Reshaping a minibinder against a DinB-like protein

The surface this binder covers is a mostly helical face of a DinB-like domain-containing protein from an unclassified Gemmatimonadota bacterium. It mixes aromatic and aliphatic side chains with histidines, arginines and a polar loop. The 66-residue binder meets it with two helices and the loop between them. Nothing here has been made or tested, so all structures and binding outcomes are predictions.

Target sequence: MTIARNRITRELPPQITECLDLLDEAQIWWRPNDGSNAVGNLVIHLCGATRHFLGRGVGGSDYVRDRDGEFAERGPIPTSALRTLLGGTVAEADRVIAALTPERLLEPVRGIDAPMTVLQCLMRMSHHWAYHTGQIVFVTKLLREGSVSDLFRRTMVK

Starting binder: GVELTPEFKEFLAIFANKNMNMDPEDDDEEEFEFMAEQLGYLNYILDEGDEEEAEEFMEKFKAYMQ

Predicted structure:
Amino acid sequence: MTIARNRITRELPPQITECLDLLDEAQIWWRPNDGSNAVGNLVIHLCGATRHFLGRGVGGSDYVRDRDGEFAERGPIPTSALRTLLGGTVAEADRVIAALTPERLLEPVRGIDAPMTVLQCLMRMSHHWAYHTGQIVFVTKLLREGSVSDLFRRTMVK
Amino acid sequence: GVELTPEFKEFLAIFANKNMNMDPEDDDEEEFEFMAEQLGYLNYILDEGDEEEAEEFMEKFKAYMQ
């Protein structure tokens, strides 16, 4: 449980924010082809999935997800709006997880029609965050030639 | 860091084209797990790898795509 909370609220969001800081708006909405997702889509999708499964499903919010809209978005959306969305999503996820009791973890998710326990939902969301963060990091490295060294290696003393 | 030669850049675009549509909610779990492993290793190569690792990865992944 602590591992899933740490990933979703502490470990992975700063990596996404750093990527958003390194990319200009055109790069955030760049895609390999017309059928592919951009970084902007992945941020919106990750937040939509989190608000749906954790916010509504576990936490009981009234969020209504538009999954198709997450992937259809083409911008322009200010990068500050993406940061605000991400920050709000993380804060809600943290609150929802912090409120859980051991008994609740083994109970079904109730806020959505999903055949899983709260624990299974958390584990799936942890994997979801890890994978999409990896995609965002990858595209950032691809688009910011040399940023590979700066993002990970160059922060270390030479 | 690995230098981004024109050949490696072209490979990265092919990889991106395959990878960027994958979503744990929708995709075949076996293919997703394979691609997630490849993505993680490619991110490592971009940071810490050398030219030999990049070449081996390109050859291996191109064979998979065939």

The binder's first helix lies against the target's Pro32, Phe138 and Leu142, its loop reaches Arg67, His128 and His132, and its second helix runs from Tyr131 to Lys141. Each step mutates the parent sequence, the best binder so far, and is compared with it. Mutated residues always belong to the binder, and the partners they touch belong to the target.

We begin with glutamate in place of both Pro24, a loop residue resting on His128, Tyr131 and His132, and Lys60, which sits in the third helix without a partner. The ranking is about the same, so the parent stays. Glu24 hydrogen-bonds to His128, perhaps offsetting the lost contact with the other rings.

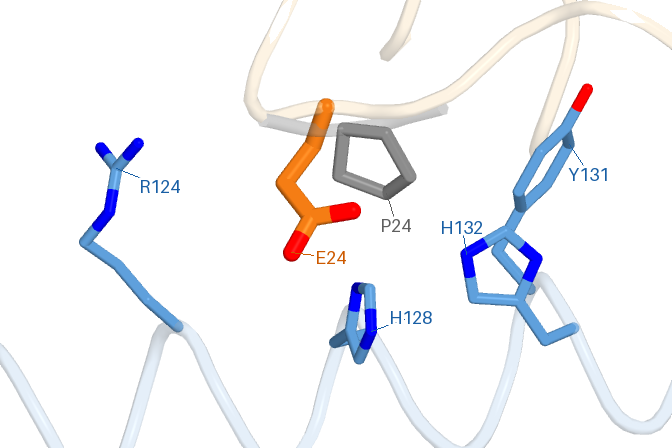
Glutamate in place of Pro24 near target His128, Tyr131 and His132, with the old side chain gray, the new one orange and target residues blue. Each close-up shows one of several predicted models, with close polar atoms joined by dashes; the description keeps to bonds found in a majority of the models.

Next comes tyrosine in place of Leu46, which lies against Phe138 and Lys141 from the second helix. It ranks worse, and no reliable binding arrangement emerges. The ring may be too bulky for the space leucine fills.

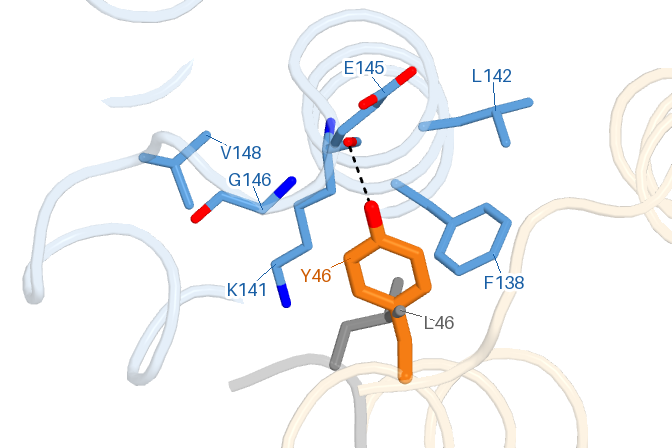
Tyrosine in place of Leu46, near target Phe138 and Lys141.

Step three puts aspartate in place of Asn19, a first-helix residue hydrogen-bonded to Tyr131 and Gln135, and phenylalanine in place of Leu42, which touches Phe138. The pair ranks worse, with its placement uncertain. A partly buried charge or a crowded ring could be responsible.

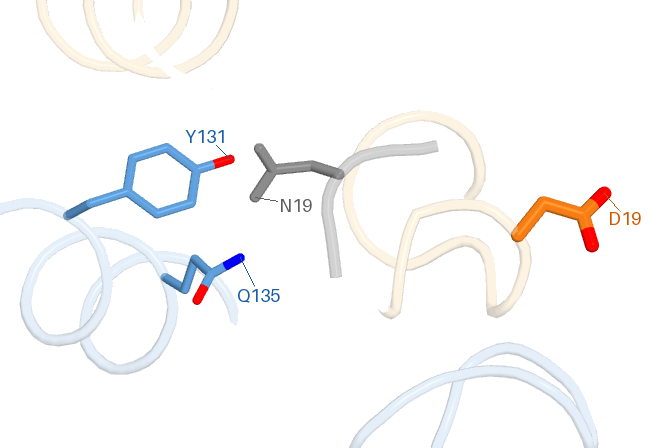
Aspartate in place of Asn19, overlaid on the parent's pose near target Tyr131 and Gln135.

Asn21 hydrogen-bonds to the backbone of target Gly35 and Asn37, while Asp47 forms a salt bridge with Lys141. With methionine in place of Asn21 and asparagine in place of Asp47, the binder ranks worse and finds no dependable pose. Removing both a polar amide and a charge plausibly costs it anchoring.

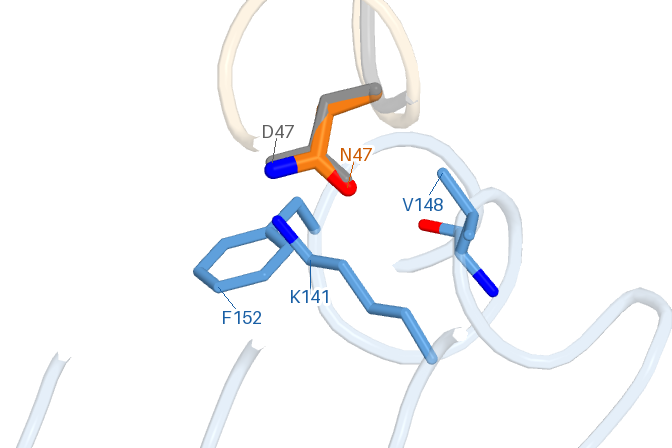
Asparagine in place of Asp47, overlaid on the parent's pose near target Lys141.

Step five tries valine in place of Phe11, in the first helix, and tyrosine in place of Glu48, in the second. Neither original holds a lasting contact. The result ranks better and becomes the parent. The new residues also lack partners, but binder Ala13 now reaches Leu151 and Phe152, and Ala16 reaches Phe152, suggesting an indirect effect.

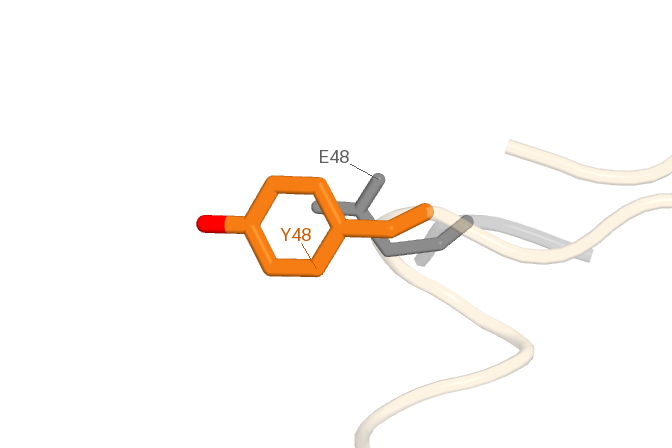
Tyrosine in place of Glu48, with no target residue close enough to draw.

Serine in place of the loop's Pro24 comes with tyrosine in place of Asn43, which touches Phe138 and hydrogen-bonds to Lys141 and the backbone of Gly134. This ranks far worse, yielding no trustworthy complex. Serine may loosen the loop, and tyrosine may not fit where a small amide sat.

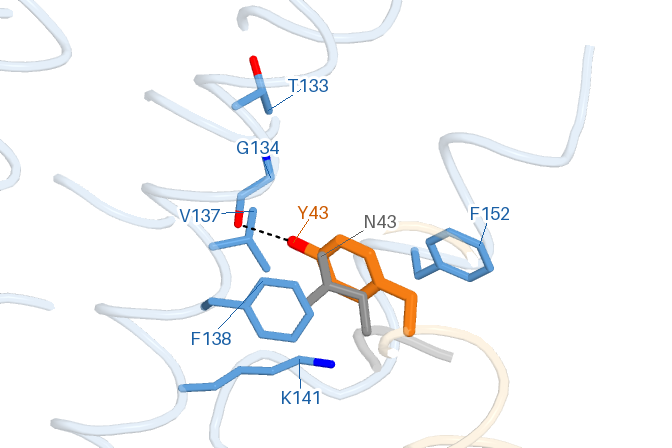
Tyrosine in place of Asn43, near target Gly134, Phe138 and Lys141.

Step seven pairs glutamate in place of Pro24 with methionine in place of Leu39, a second-helix residue nestled among Tyr131, Gly134, Gln135 and Phe138. It ranks far worse. Glu24 only grazes the target, and Met39 misses Phe138. Since Glu24 was tolerated earlier, suspicion falls on methionine, though the background differs.

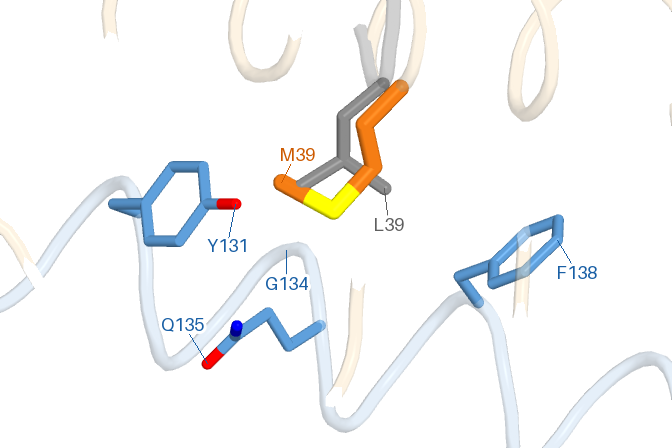
Methionine in place of Leu39, near target Tyr131, Gly134, Gln135 and Phe138.

In the second helix, Phe32 touches His127 and Tyr131, and Gln38 has no regular partner. Leucine in place of Phe32 with methionine in place of Gln38 ranks better, and both carry forward. Leu32 keeps only Tyr131, and Met38 stays off the target, so the contacts leave the gain unexplained.

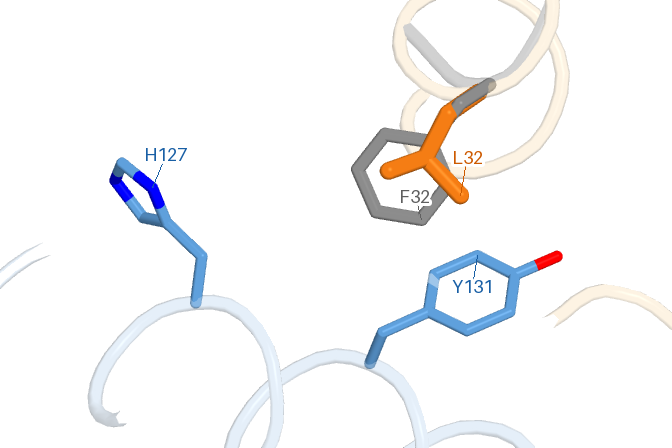
Leucine in place of Phe32, near target His127 and Tyr131.

Step nine puts aspartate in place of Gly40, a second-helix residue with no lasting target contact. The binder ranks worse. Asp40 finds no partner either, but the pose shifts, breaking binder Asn19's bond to Tyr131 and Asn43's contact with Phe138. The added side chain may disturb how the helices sit.

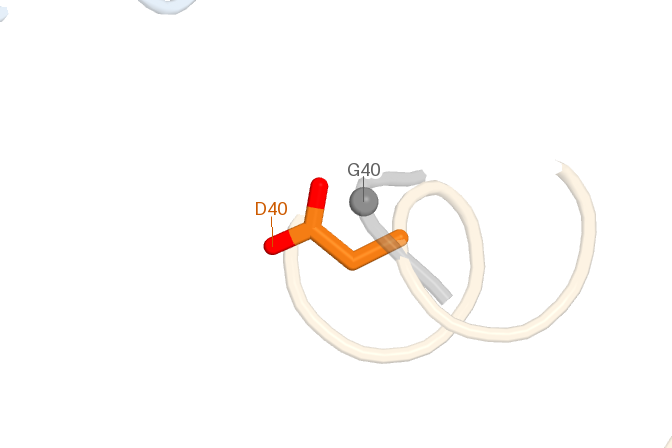
Aspartate in place of Gly40, with no target residue close enough to draw.

Then comes alanine in place of Pro24, still seated on His128, Tyr131 and His132. On its own, this mutation ranks far worse. Alanine touches the same rings, yet binder Asn21 loses its bonds to Gly35 and Asn37. Proline may help shape the loop, although glutamate's earlier tolerance shows that rigidity cannot be the whole explanation.

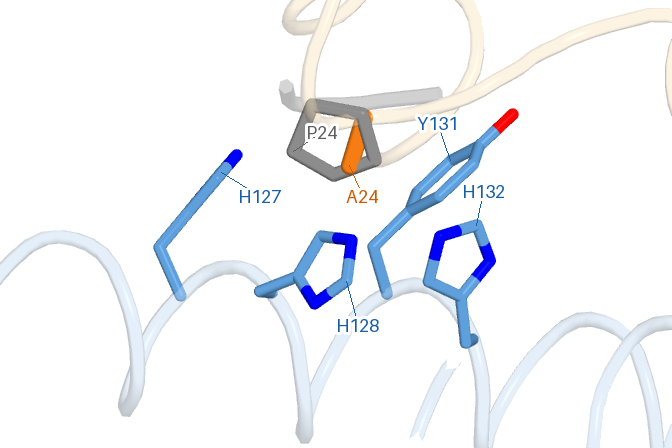
Alanine in place of Pro24, near target His128, Tyr131 and His132.

Step eleven uses tryptophan in place of Leu12, which brushes Phe138 and Leu142 from the first helix, and leucine in place of Asn21, the partner of Gly35 and Asn37. It ranks worse. The binder adopts a different pose, with Trp12 against target Trp30, Pro32 and Leu142, and Leu21 against Tyr131. These greasy contacts apparently fail to replace the polar anchor.

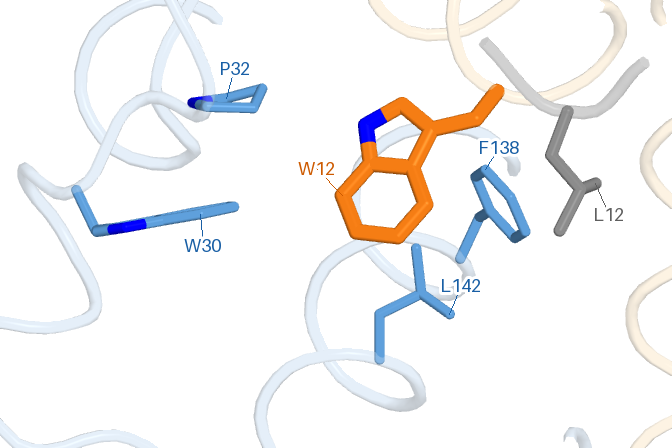
Tryptophan in place of Leu12 near target Trp30, Pro32, Phe138 and Leu142, with the old binder overlaid on the new pose.

Met20 touches target Leu42 and Val39, and its backbone bonds to Asn37. Histidine in place of Met20, together with tyrosine in place of Leu39 between Tyr131 and Phe138, leaves the ranking about level and the parent unchanged. Tyr39 keeps leucine's partners, while His20 only skims Tyr131. The pose shifts, and new contacts with His45, Arg67 and Phe71 may balance the first helix's losses.

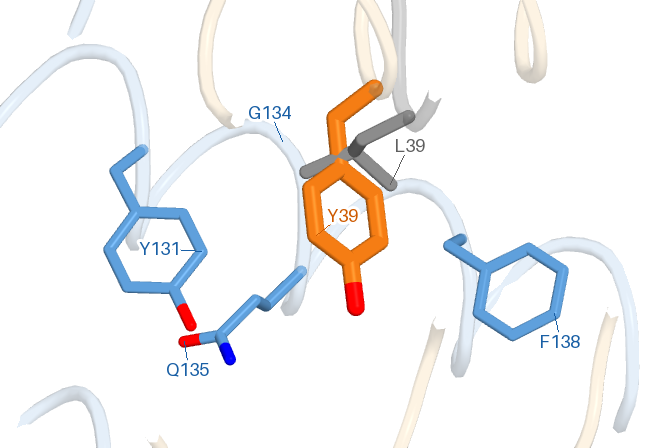
Tyrosine in place of Leu39, near target Tyr131, Gly134, Gln135 and Phe138.

Step thirteen sets lysine in place of Glu25, which touches Phe53 and forms salt bridges from the loop to Arg65 and Arg67, and methionine in place of Leu42, beside Phe138. The variant ranks far worse. Met42 retains Phe138, but Lys25 lies against Phe53 and Ala114 in a shifted pose, without the salt bridges. Reversing a charge beside arginines is the likelier cause.

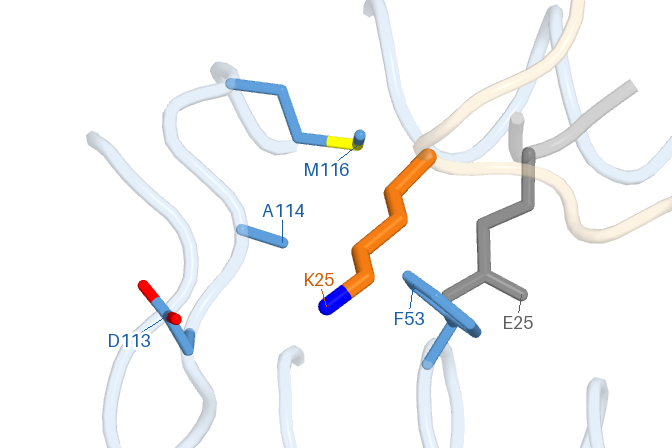
Lysine in place of Glu25 near target Phe53 and Ala114, with the old binder overlaid on the new pose.

Tryptophan in place of Leu4, near the binder's start and without a stable contact in this parent, accompanies serine in place of Met20, the partner of target Val39 and Leu42. Together they rank far worse. Trp4 stays unengaged, and Ser20 hydrogen-bonds to Asn37 as the pose moves. Serine is probably too small to cover the hydrophobic patch.

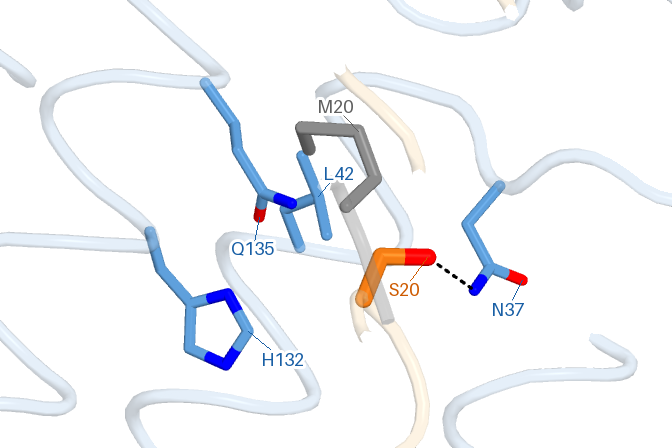
Serine in place of Met20 near target Asn37 and Leu42, with the old binder overlaid on the new pose.

Step fifteen revisits methionine in place of Leu39, between Tyr131 and Phe138, now with valine in place of Ile45, which has no target partner. The pair ranks far worse. Met39 keeps leucine's neighbors this time, but the binder shifts and its Phe15 leaves Phe138. Methionine's flexibility may suit this spot poorly, though valine could also unsettle the helix.

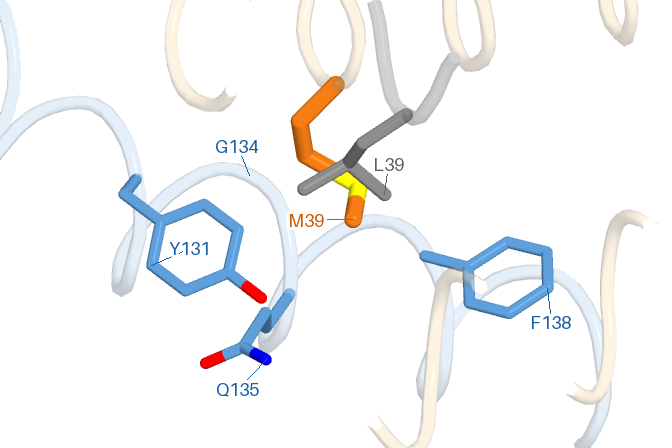
Methionine in place of Leu39, near target Tyr131, Gly134, Gln135 and Phe138.

The loop's Met22 rests on Tyr131 and bonds through its backbone to Gln135, while Leu46 covers Phe138 and Lys141. Glutamine in place of Met22 with alanine in place of Leu46 ranks far worse. In a different pose, Gln22 grazes His45, Arg67 and His128, and Ala46 meets Ser149 and Phe152. Losing hydrophobic supports at both ends likely unseats the binder.

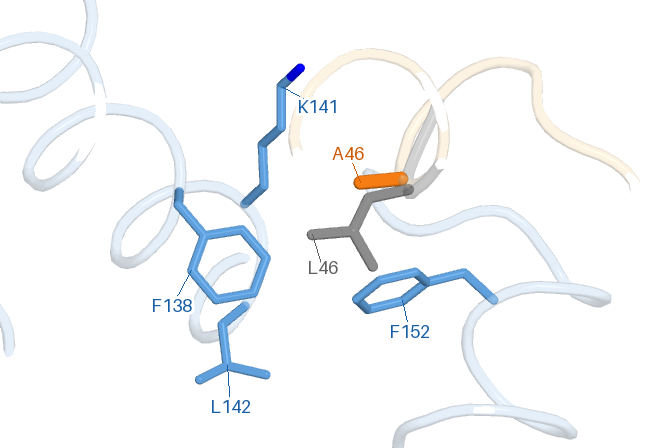
Alanine in place of Leu46, near target Phe138, Lys141 and Phe152.

Step seventeen brings serine in place of Asn19, bonded to Tyr131 and Gln135, and alanine in place of Leu42, against Phe138. This ranks better and becomes the parent. Ser19 keeps just the backbone bond to Gln135, and Ala42 still touches Phe138. Binder Leu12 gains contact with Phe138 and Met20 with Ala38, so smaller side chains may let the helices settle closer.

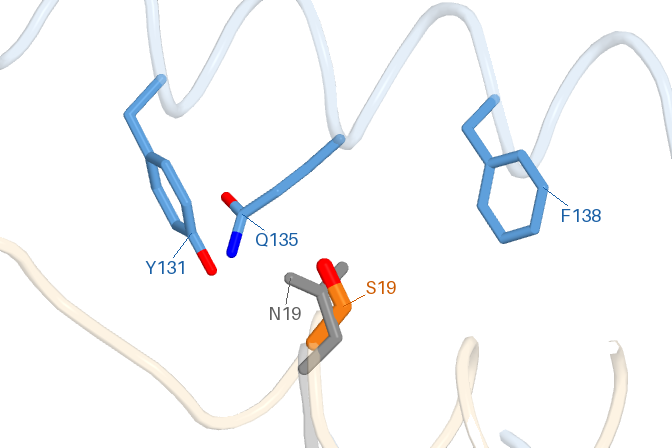
Serine in place of Asn19, near target Tyr131, Gln135 and Phe138.

Isoleucine in place of Ala13 alters a first-helix position touching Leu151 and Phe152. The mutation ranks better and is kept. Ile13 merely brushes target Pro32, but binder Asn21 regains bonds to Gly35 and Asn37 that lapsed in the previous step. The benefit may lie in how the helix is seated.

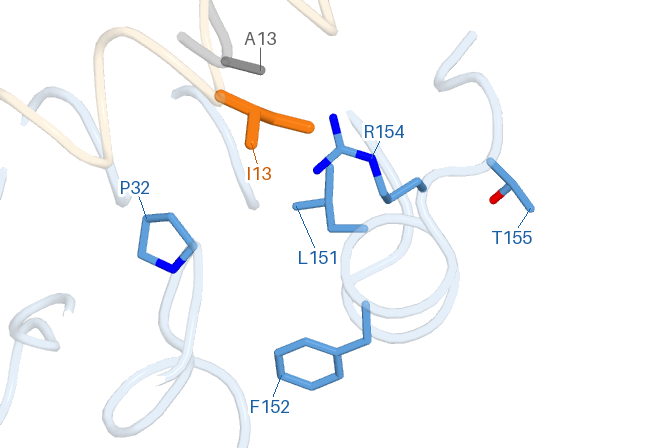
Isoleucine in place of Ala13, near target Pro32, Leu151 and Phe152.

Step nineteen puts asparagine in place of Ser19, whose backbone bonds to Gln135, and phenylalanine in place of Leu32, beside Tyr131. Restoring these starting residues ranks worse. Asn19 recovers its Tyr131 bond and Phe32 touches the same ring, but binder Met20 loses Ala38 and Val39, and Asp23 loses its His128 bond. The extra bulk may displace more useful contacts.

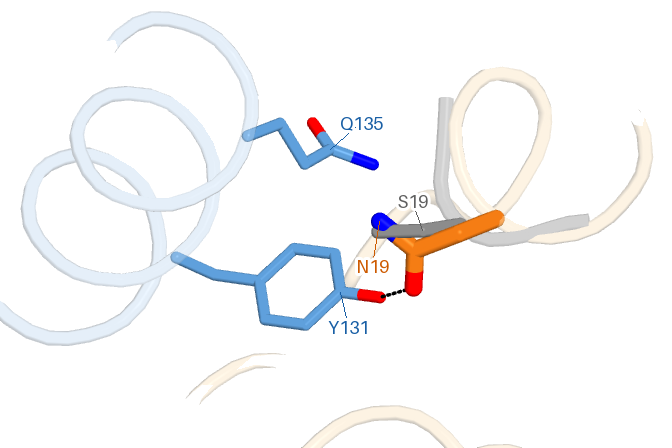
Asparagine in place of Ser19, near target Tyr131 and Gln135.

The best design is therefore the one from step eighteen, carrying Val11, Ile13, Ser19, Leu32, Met38, Ala42 and Tyr48. It ranks far better than the start, with a confidently predicted interface.

Final binder: GVELTPEFKEVLIIFANKSMNMDPEDDDEEELEFMAEMLGYANYILDYGDEEEAEEFMEKFKAYMQ

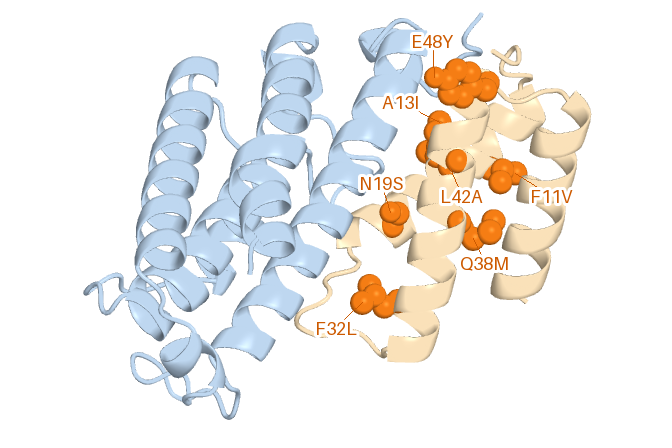
The final complex, with the target pale blue, the binder pale orange and side chains that differ from the start as orange spheres.

The predictions favor hydrophobic cover for the target's Tyr131 and Phe138, supplied by binder Leu12, Phe15, Met22, Leu32, Leu39 and Leu46, with Met20 reaching target Val39 and Leu42. They favor an acidic loop, with binder Asp23, Glu25 and Asp26 facing the arginines and histidines and Pro24 among the rings. Polar anchors complete the fit: binder Asn21 to Gly35 and Asn37, Asn43 to Gly134, and Asp47 to Lys141. Small residues appear to suit binder positions 19 and 42, and isoleucine suits 13.

The clearest things to avoid in the binder, each tried alone, are alanine at 24, aspartate at 40 and tyrosine at 46. Paired mutations also warn, less directly, against lysine at 25, methionine at 39, serine at 20 and greasy replacements for Asn21.